Student: This site on DinB, a damage-inducible protein from Bacillaceae, mixes acidic and basic side chains, a histidine cluster and loops bearing hydrophobic groups. How does a 70-residue minibinder suit such varied chemistry?

The target is: MNLEKTIQHLFAYHVWGTEKMLRHLEDKAEGFYNLEITSVFPSIKAVVDHVLEVDDLWFSRMIGRTAGVILTESPKEAREKFSVLHEEITAYLNSVDPLENITYKTSQGETFQNSVEELITHLVNHGTYHRGNLSAMLRQQGIPGGSTDYIYFLRENSLKSKQ

The starting binder is: MSKEAKELIEEMHYMFEQGDDMYAKKMKLKEIVLAAEKLYEDGIIDDEDLEAVEKVARKYYIYVLDNYLY

Tutor: All structures and binding changes here are computed, not measured. I label target residues as such; the rest, including every mutation, belong to the binder. Initially, K26 and K30 on its second helix pair with target E53, while its third helix lays I62 and L65 against target L57.

Student: Do Y61E, D66L and Y70L make a better or worse binder?

Tutor: A worse one, by prediction. Y61 hydrogen-bonds to target E53, D66 pairs with target R61, and Y70 grazes the target's histidines. The mutant cannot be placed reliably, perhaps because it sets acid beside acid and removes a salt bridge.

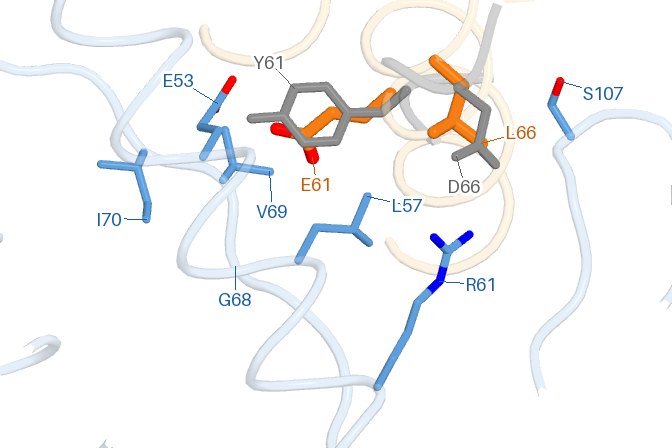
Y61E and D66L near target E53, R61 and V69, with old side chains gray, new ones orange and target residues blue. Dashes in these pictures mark polar contacts in a single prediction; the text follows the consensus of the predictions, so the two can differ.

Student: Should I expect K26S and D66F to change binding?

Tutor: Yes, for the worse in the model, with no dependable pose. Neither replacement is charged, so losing the salt bridges to target E53 and R61 is a plausible cause.

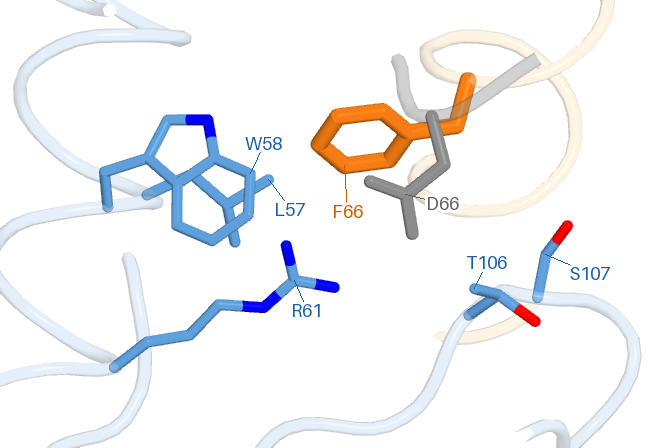
D66F beside target L57, R61 and S107.

Student: Do Y63S and N67A leave binding unchanged?

Tutor: No, predicted binding goes down. Y63 rests on target Q108, and N67 brushes target S107 and Q108. Smaller side chains may cover that loop poorly, though the mutant's placement is uncertain.

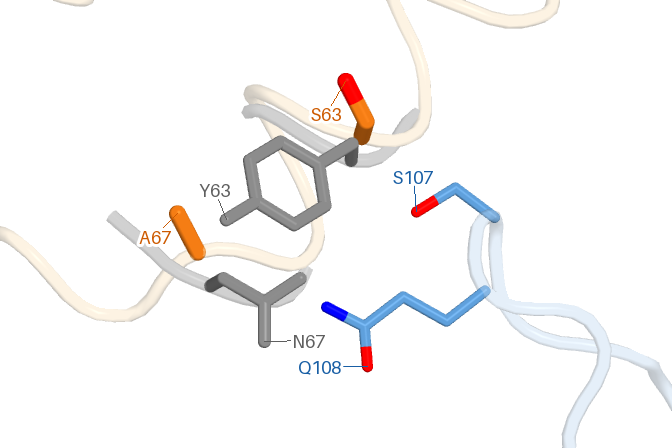
Y63S and N67A beside target S107 and Q108.

Student: Would K28R with Y70N be an upgrade?

Tutor: Yes, a large predicted upgrade, making this the current lead. Position 28 has no lasting target contact either way. Where Y70 only skimmed the histidines, N70 hydrogen-bonds through its backbone to target H126 and H130. A smaller residue may let the tail settle, but the two mutations' effects cannot be separated.

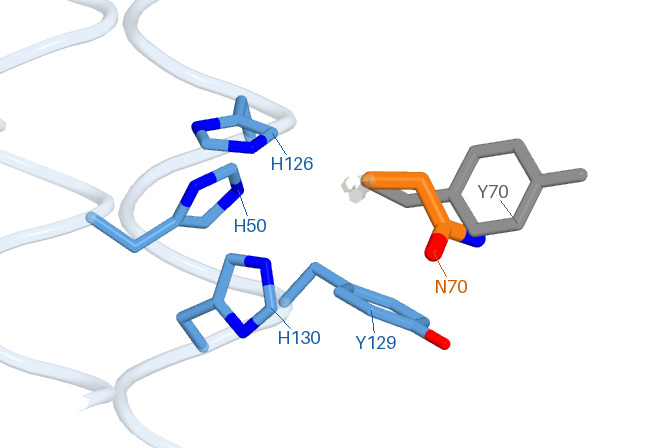
Y70N among target H50, H126, Y129 and H130.

Student: How do E37I, E48D and Y61L affect recognition?

Tutor: Modelled recognition improves, and all three carry forward. Position 37 still grazes target L71, and 48 stays off the interface. L61 keeps tyrosine's contact with target V69 but gives up those with target E53 and the I70 backbone. Leucine may fit that hydrophobic loop more comfortably.

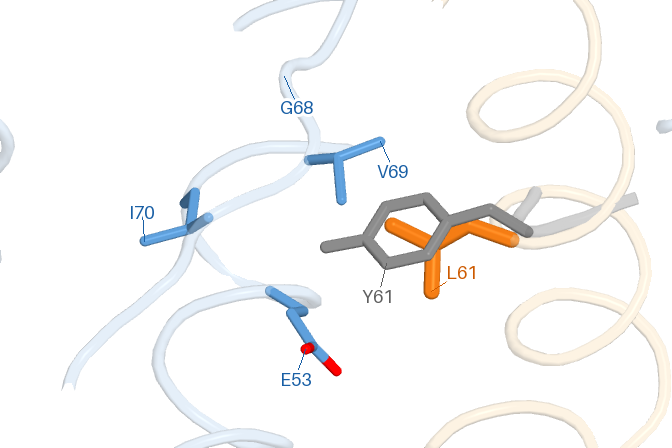
Y61L near target E53, V69 and I70.

Student: Do K25L and L61Y give the target a stronger partner than the current lead?

Tutor: No, a weaker one is predicted. Position 25 makes no lasting contact, while Y61 again reaches target E53 and the I70 backbone. This supports leucine at 61 despite its fewer contacts, although K25L may contribute.

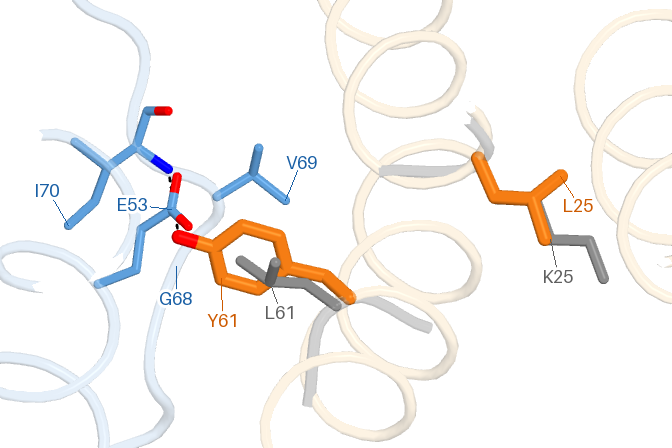
L61Y and K25L, shown with target E53, V69 and I70.

Student: Is the binder better or worse with N67S and N70W?

Tutor: Far worse, by prediction. S67 loses asparagine's hydrogen bonds to target S107 and Q108. N70 touches only lightly in this lead, whereas W70 lies against target F41 and Y129 and makes backbone hydrogen bonds to the histidines. Either the loss at 67 outweighs that, or tryptophan has a cost the contacts don't show.

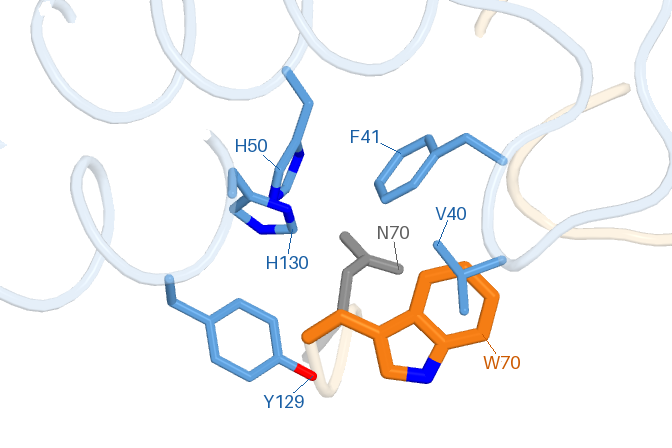
N70W near target F41, H50, Y129 and H130.

Student: Should L29A and L34A leave binding intact, or change it?

Tutor: They change it for the better in the model, and both join the current lead. Neither leucine had a lasting target contact, and only A34 brushes target L71. Elsewhere, L69 meets target F41, and K30 hydrogen-bonds to the target's I70 backbone, though it also nears the like-charged target K45. Trimming the helix may help it seat itself.

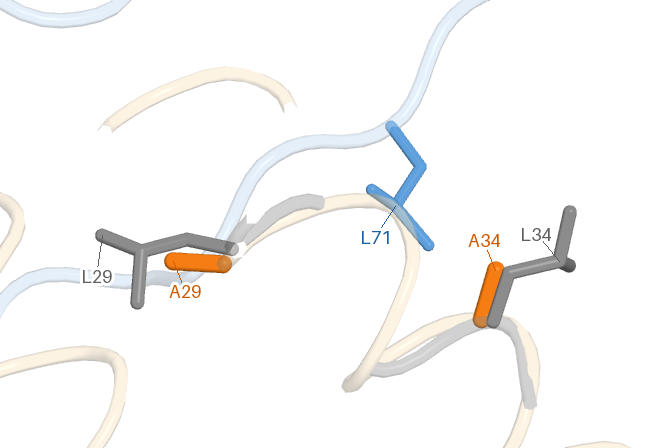
L34A and L29A, shown with target L71.

Student: Is binding unchanged by E54N, L61E and Y63R?

Tutor: No, predicted binding falls sharply, leaving no trustworthy pose. E54 only skims target V69, but L61 sits against it and Y63 against target S107. A carboxylate facing valine is one likely problem.

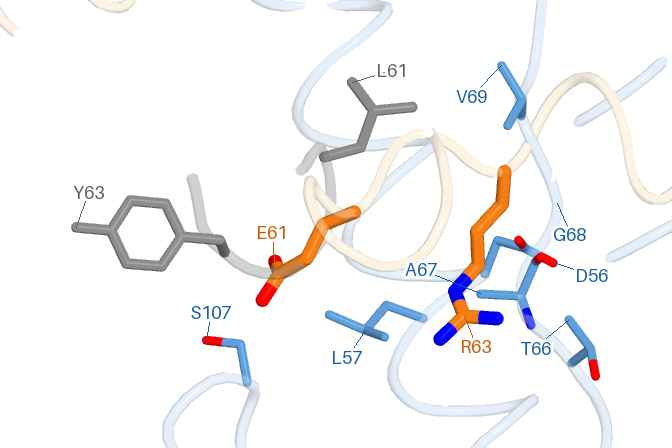
L61E and Y63R overlaid on the earlier pose, near target V69 and S107.

Student: Suppose E54F and N70H go in. Is that an upgrade?

Tutor: No, a steep predicted downgrade. E54 is peripheral, while N70's backbone bonds to target H126 and H130. A ring might disturb that fit, but without a reliable pose the cause stays open.

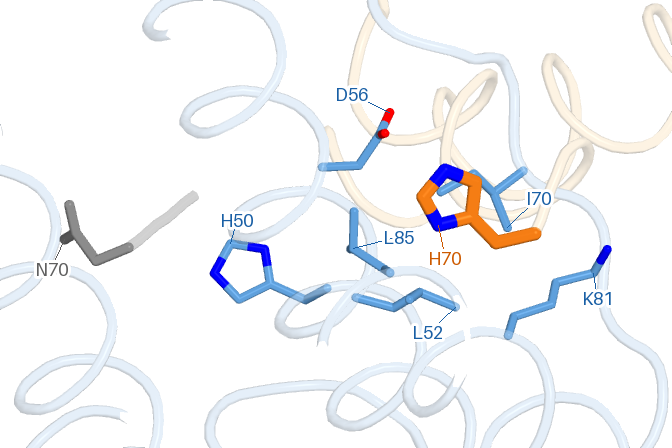
N70H overlaid on the earlier pose, with target H50, L52 and K81.

Student: What do K26L, R58V and L69I do to recognition?

Tutor: Computed recognition suffers badly, and placement becomes uncertain. Leucine cannot reproduce K26's salt bridge to target E53, nor valine R58's hydrogen bond to the target's A67 backbone. Isoleucine may also fit target F41 less well than L69 does.

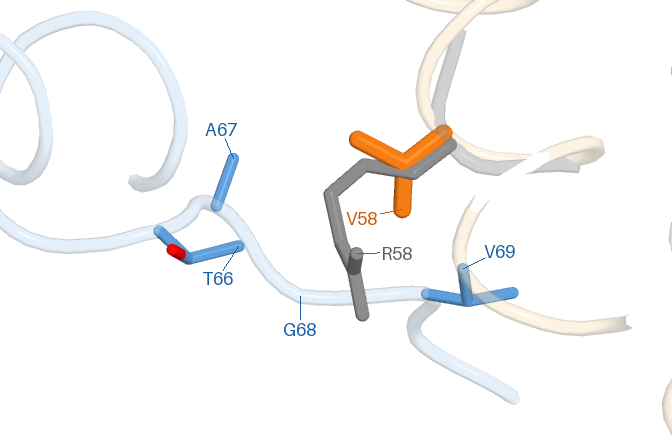
R58V overlaid on the earlier pose, beside target T66 and A67.

Student: Do L61S, N67A and L69K make a stronger partner?

Tutor: No, a much weaker one is predicted, with no settled pose. The leucines against target V69 and F41 give way to polar residues, while the amide bonding to target S107 and Q108 disappears. Each looks chemically mismatched.

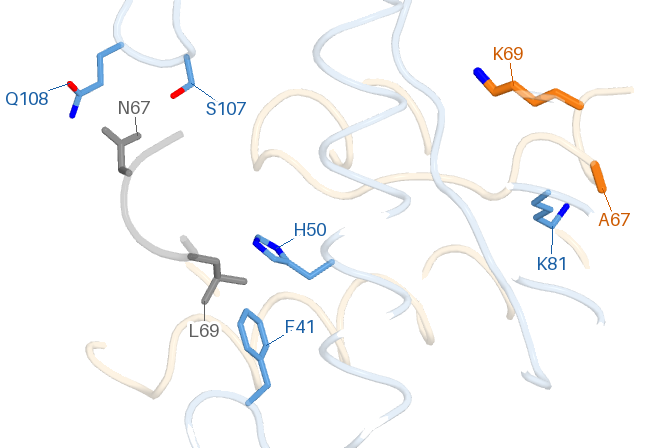
N67A and L69K overlaid on the earlier pose, near target F41, S107 and Q108.

Student: Do K30R, L65K and D66N make the binder better or worse?

Tutor: Far worse in the model, which cannot place it reliably. K30 pairs with target D49 and E53, L65 covers target L57, and D66 pairs with target R61. Arginine keeps its charge, but K65 would put charge beside a hydrophobic group, and N66 cannot form a salt bridge.

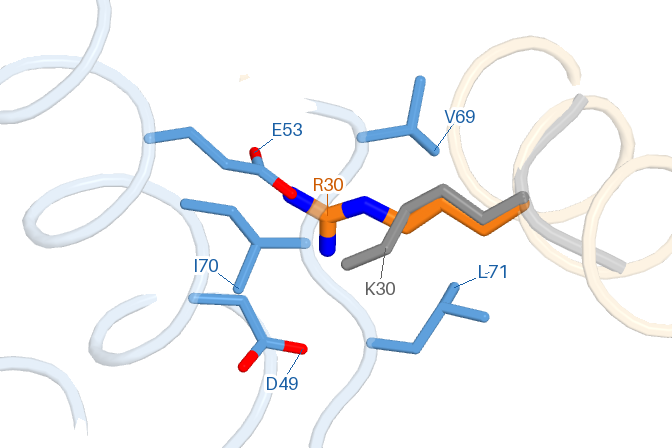
K30R overlaid on the earlier pose, near target D49, E53 and I70.

Student: Should I expect A34Y and R58L to alter binding?

Tutor: Yes, predicted binding gets much worse. Y34 now lies against target L71, and L58 against target A67 and V69, but arginine's hydrogen bond to that loop's backbone is gone. L69 also leaves target F41. Extra hydrophobic contact apparently cannot compensate.

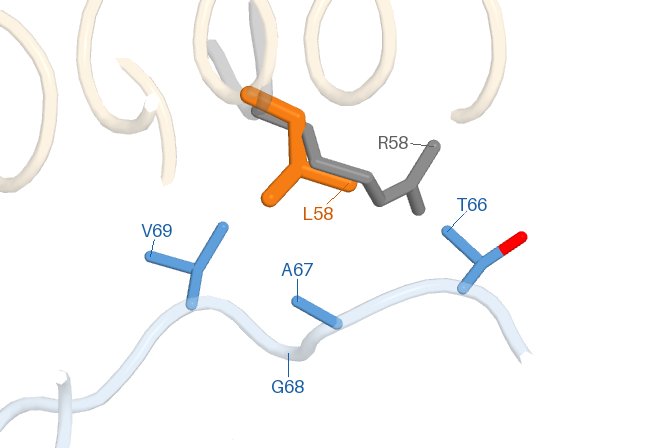
R58L beside target T66, A67 and V69.

Student: Do K26R and L61A leave binding as it is?

Tutor: No, computed binding drops steeply, with no clear pose. Alanine probably falls short of target V69, which L61 reaches, and arginine may meet target E53 less neatly than lysine.

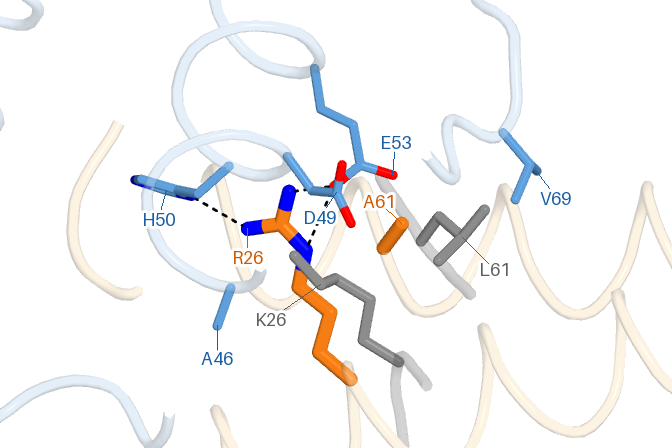
K26R and L61A near target E53 and V69.

Student: Would swapping in K26Q and L69A be an upgrade?

Tutor: No, a large predicted downgrade. Neutral Q26 loses target E53, and A69 leaves target F41, merely brushing target H50. K30's bridge to target D49 goes too, suggesting that the disturbance spreads.

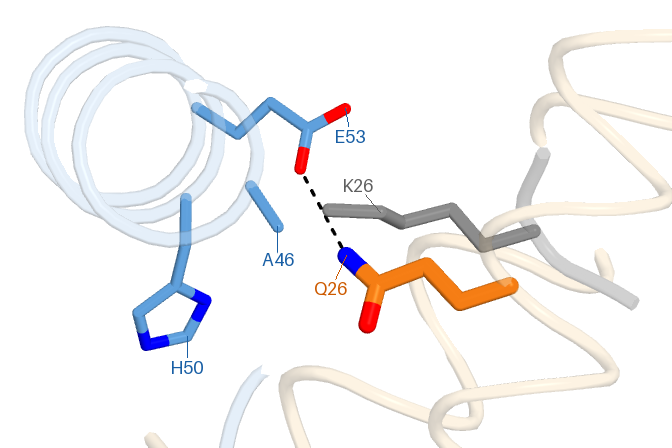
K26Q near target A46, H50 and E53.

Student: How does recognition respond to V33Q and L69V?

Tutor: It suffers greatly in the model. Q33 keeps valine's contact with target V69, though it is more polar. The binder's new V69 loses target F41, as alanine did, so leucine's reach may matter.

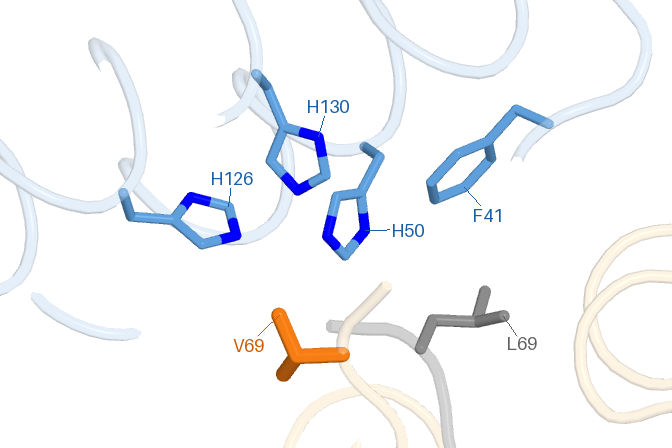
L69V near target F41 and H50.

Student: Do Y23D and K30R yield a stronger partner than the current lead?

Tutor: No, a far weaker one by prediction. D23 abandons tyrosine's contacts with target F41, P42 and A46. R30 retains the bridge to target E53 but loses target D49 and the I70 backbone, suggesting that charge alone does not secure this network.

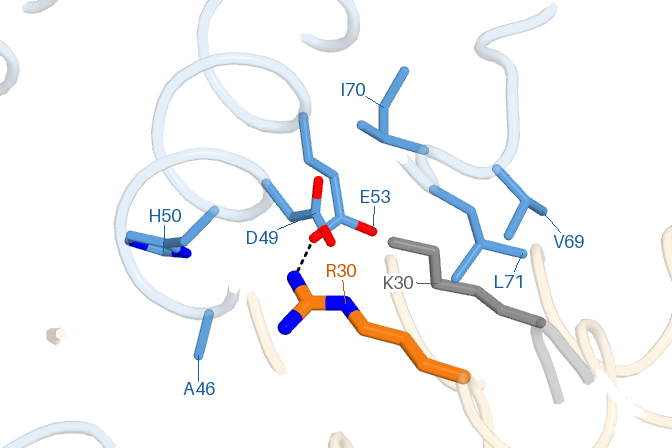
K30R near target D49, E53, I70 and L71.

Student: Which design is best overall?

Tutor: The one carrying K28R, L29A, L34A, E37I, E48D, Y61L and Y70N. It is predicted to bind far better than the start, with a confidently modelled interface.

Its sequence is: MSKEAKELIEEMHYMFEQGDDMYAKKMRAKEIVAAAIKLYEDGIIDDDDLEAVEKVARKYLIYVLDNYLN

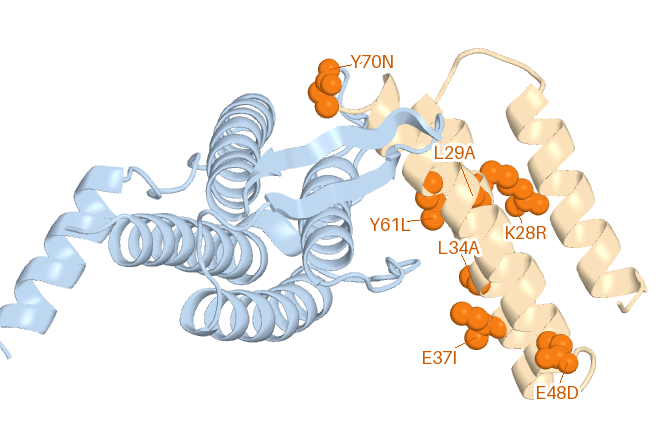
The final complex, with the target pale blue, the binder pale orange and side chains differing from the start as orange spheres.

Student: What does this target want from a binder?

Tutor: The predictions favor complementary charges: lysines at 26 and 30 facing the target's D49 and E53 patch, and aspartate at 66 facing target R61. Around these they favor fitted hydrophobic groups, with aromatic Y23 and L69 on target F41, V33 and L61 on target V69, and I62 and L65 on target L57. R58 and N67 supply hydrogen bonds to the target's loops, and N70 offers its backbone to the histidines. Alanines at 29 and 34 appear to help indirectly.

Mutants that neutralize the salt bridges, shorten the interface leucines or put charge on hydrophobic patches fare worse, and added contacts do not guarantee a gain. Because the mutations come in groups, each single-position preference remains an inference.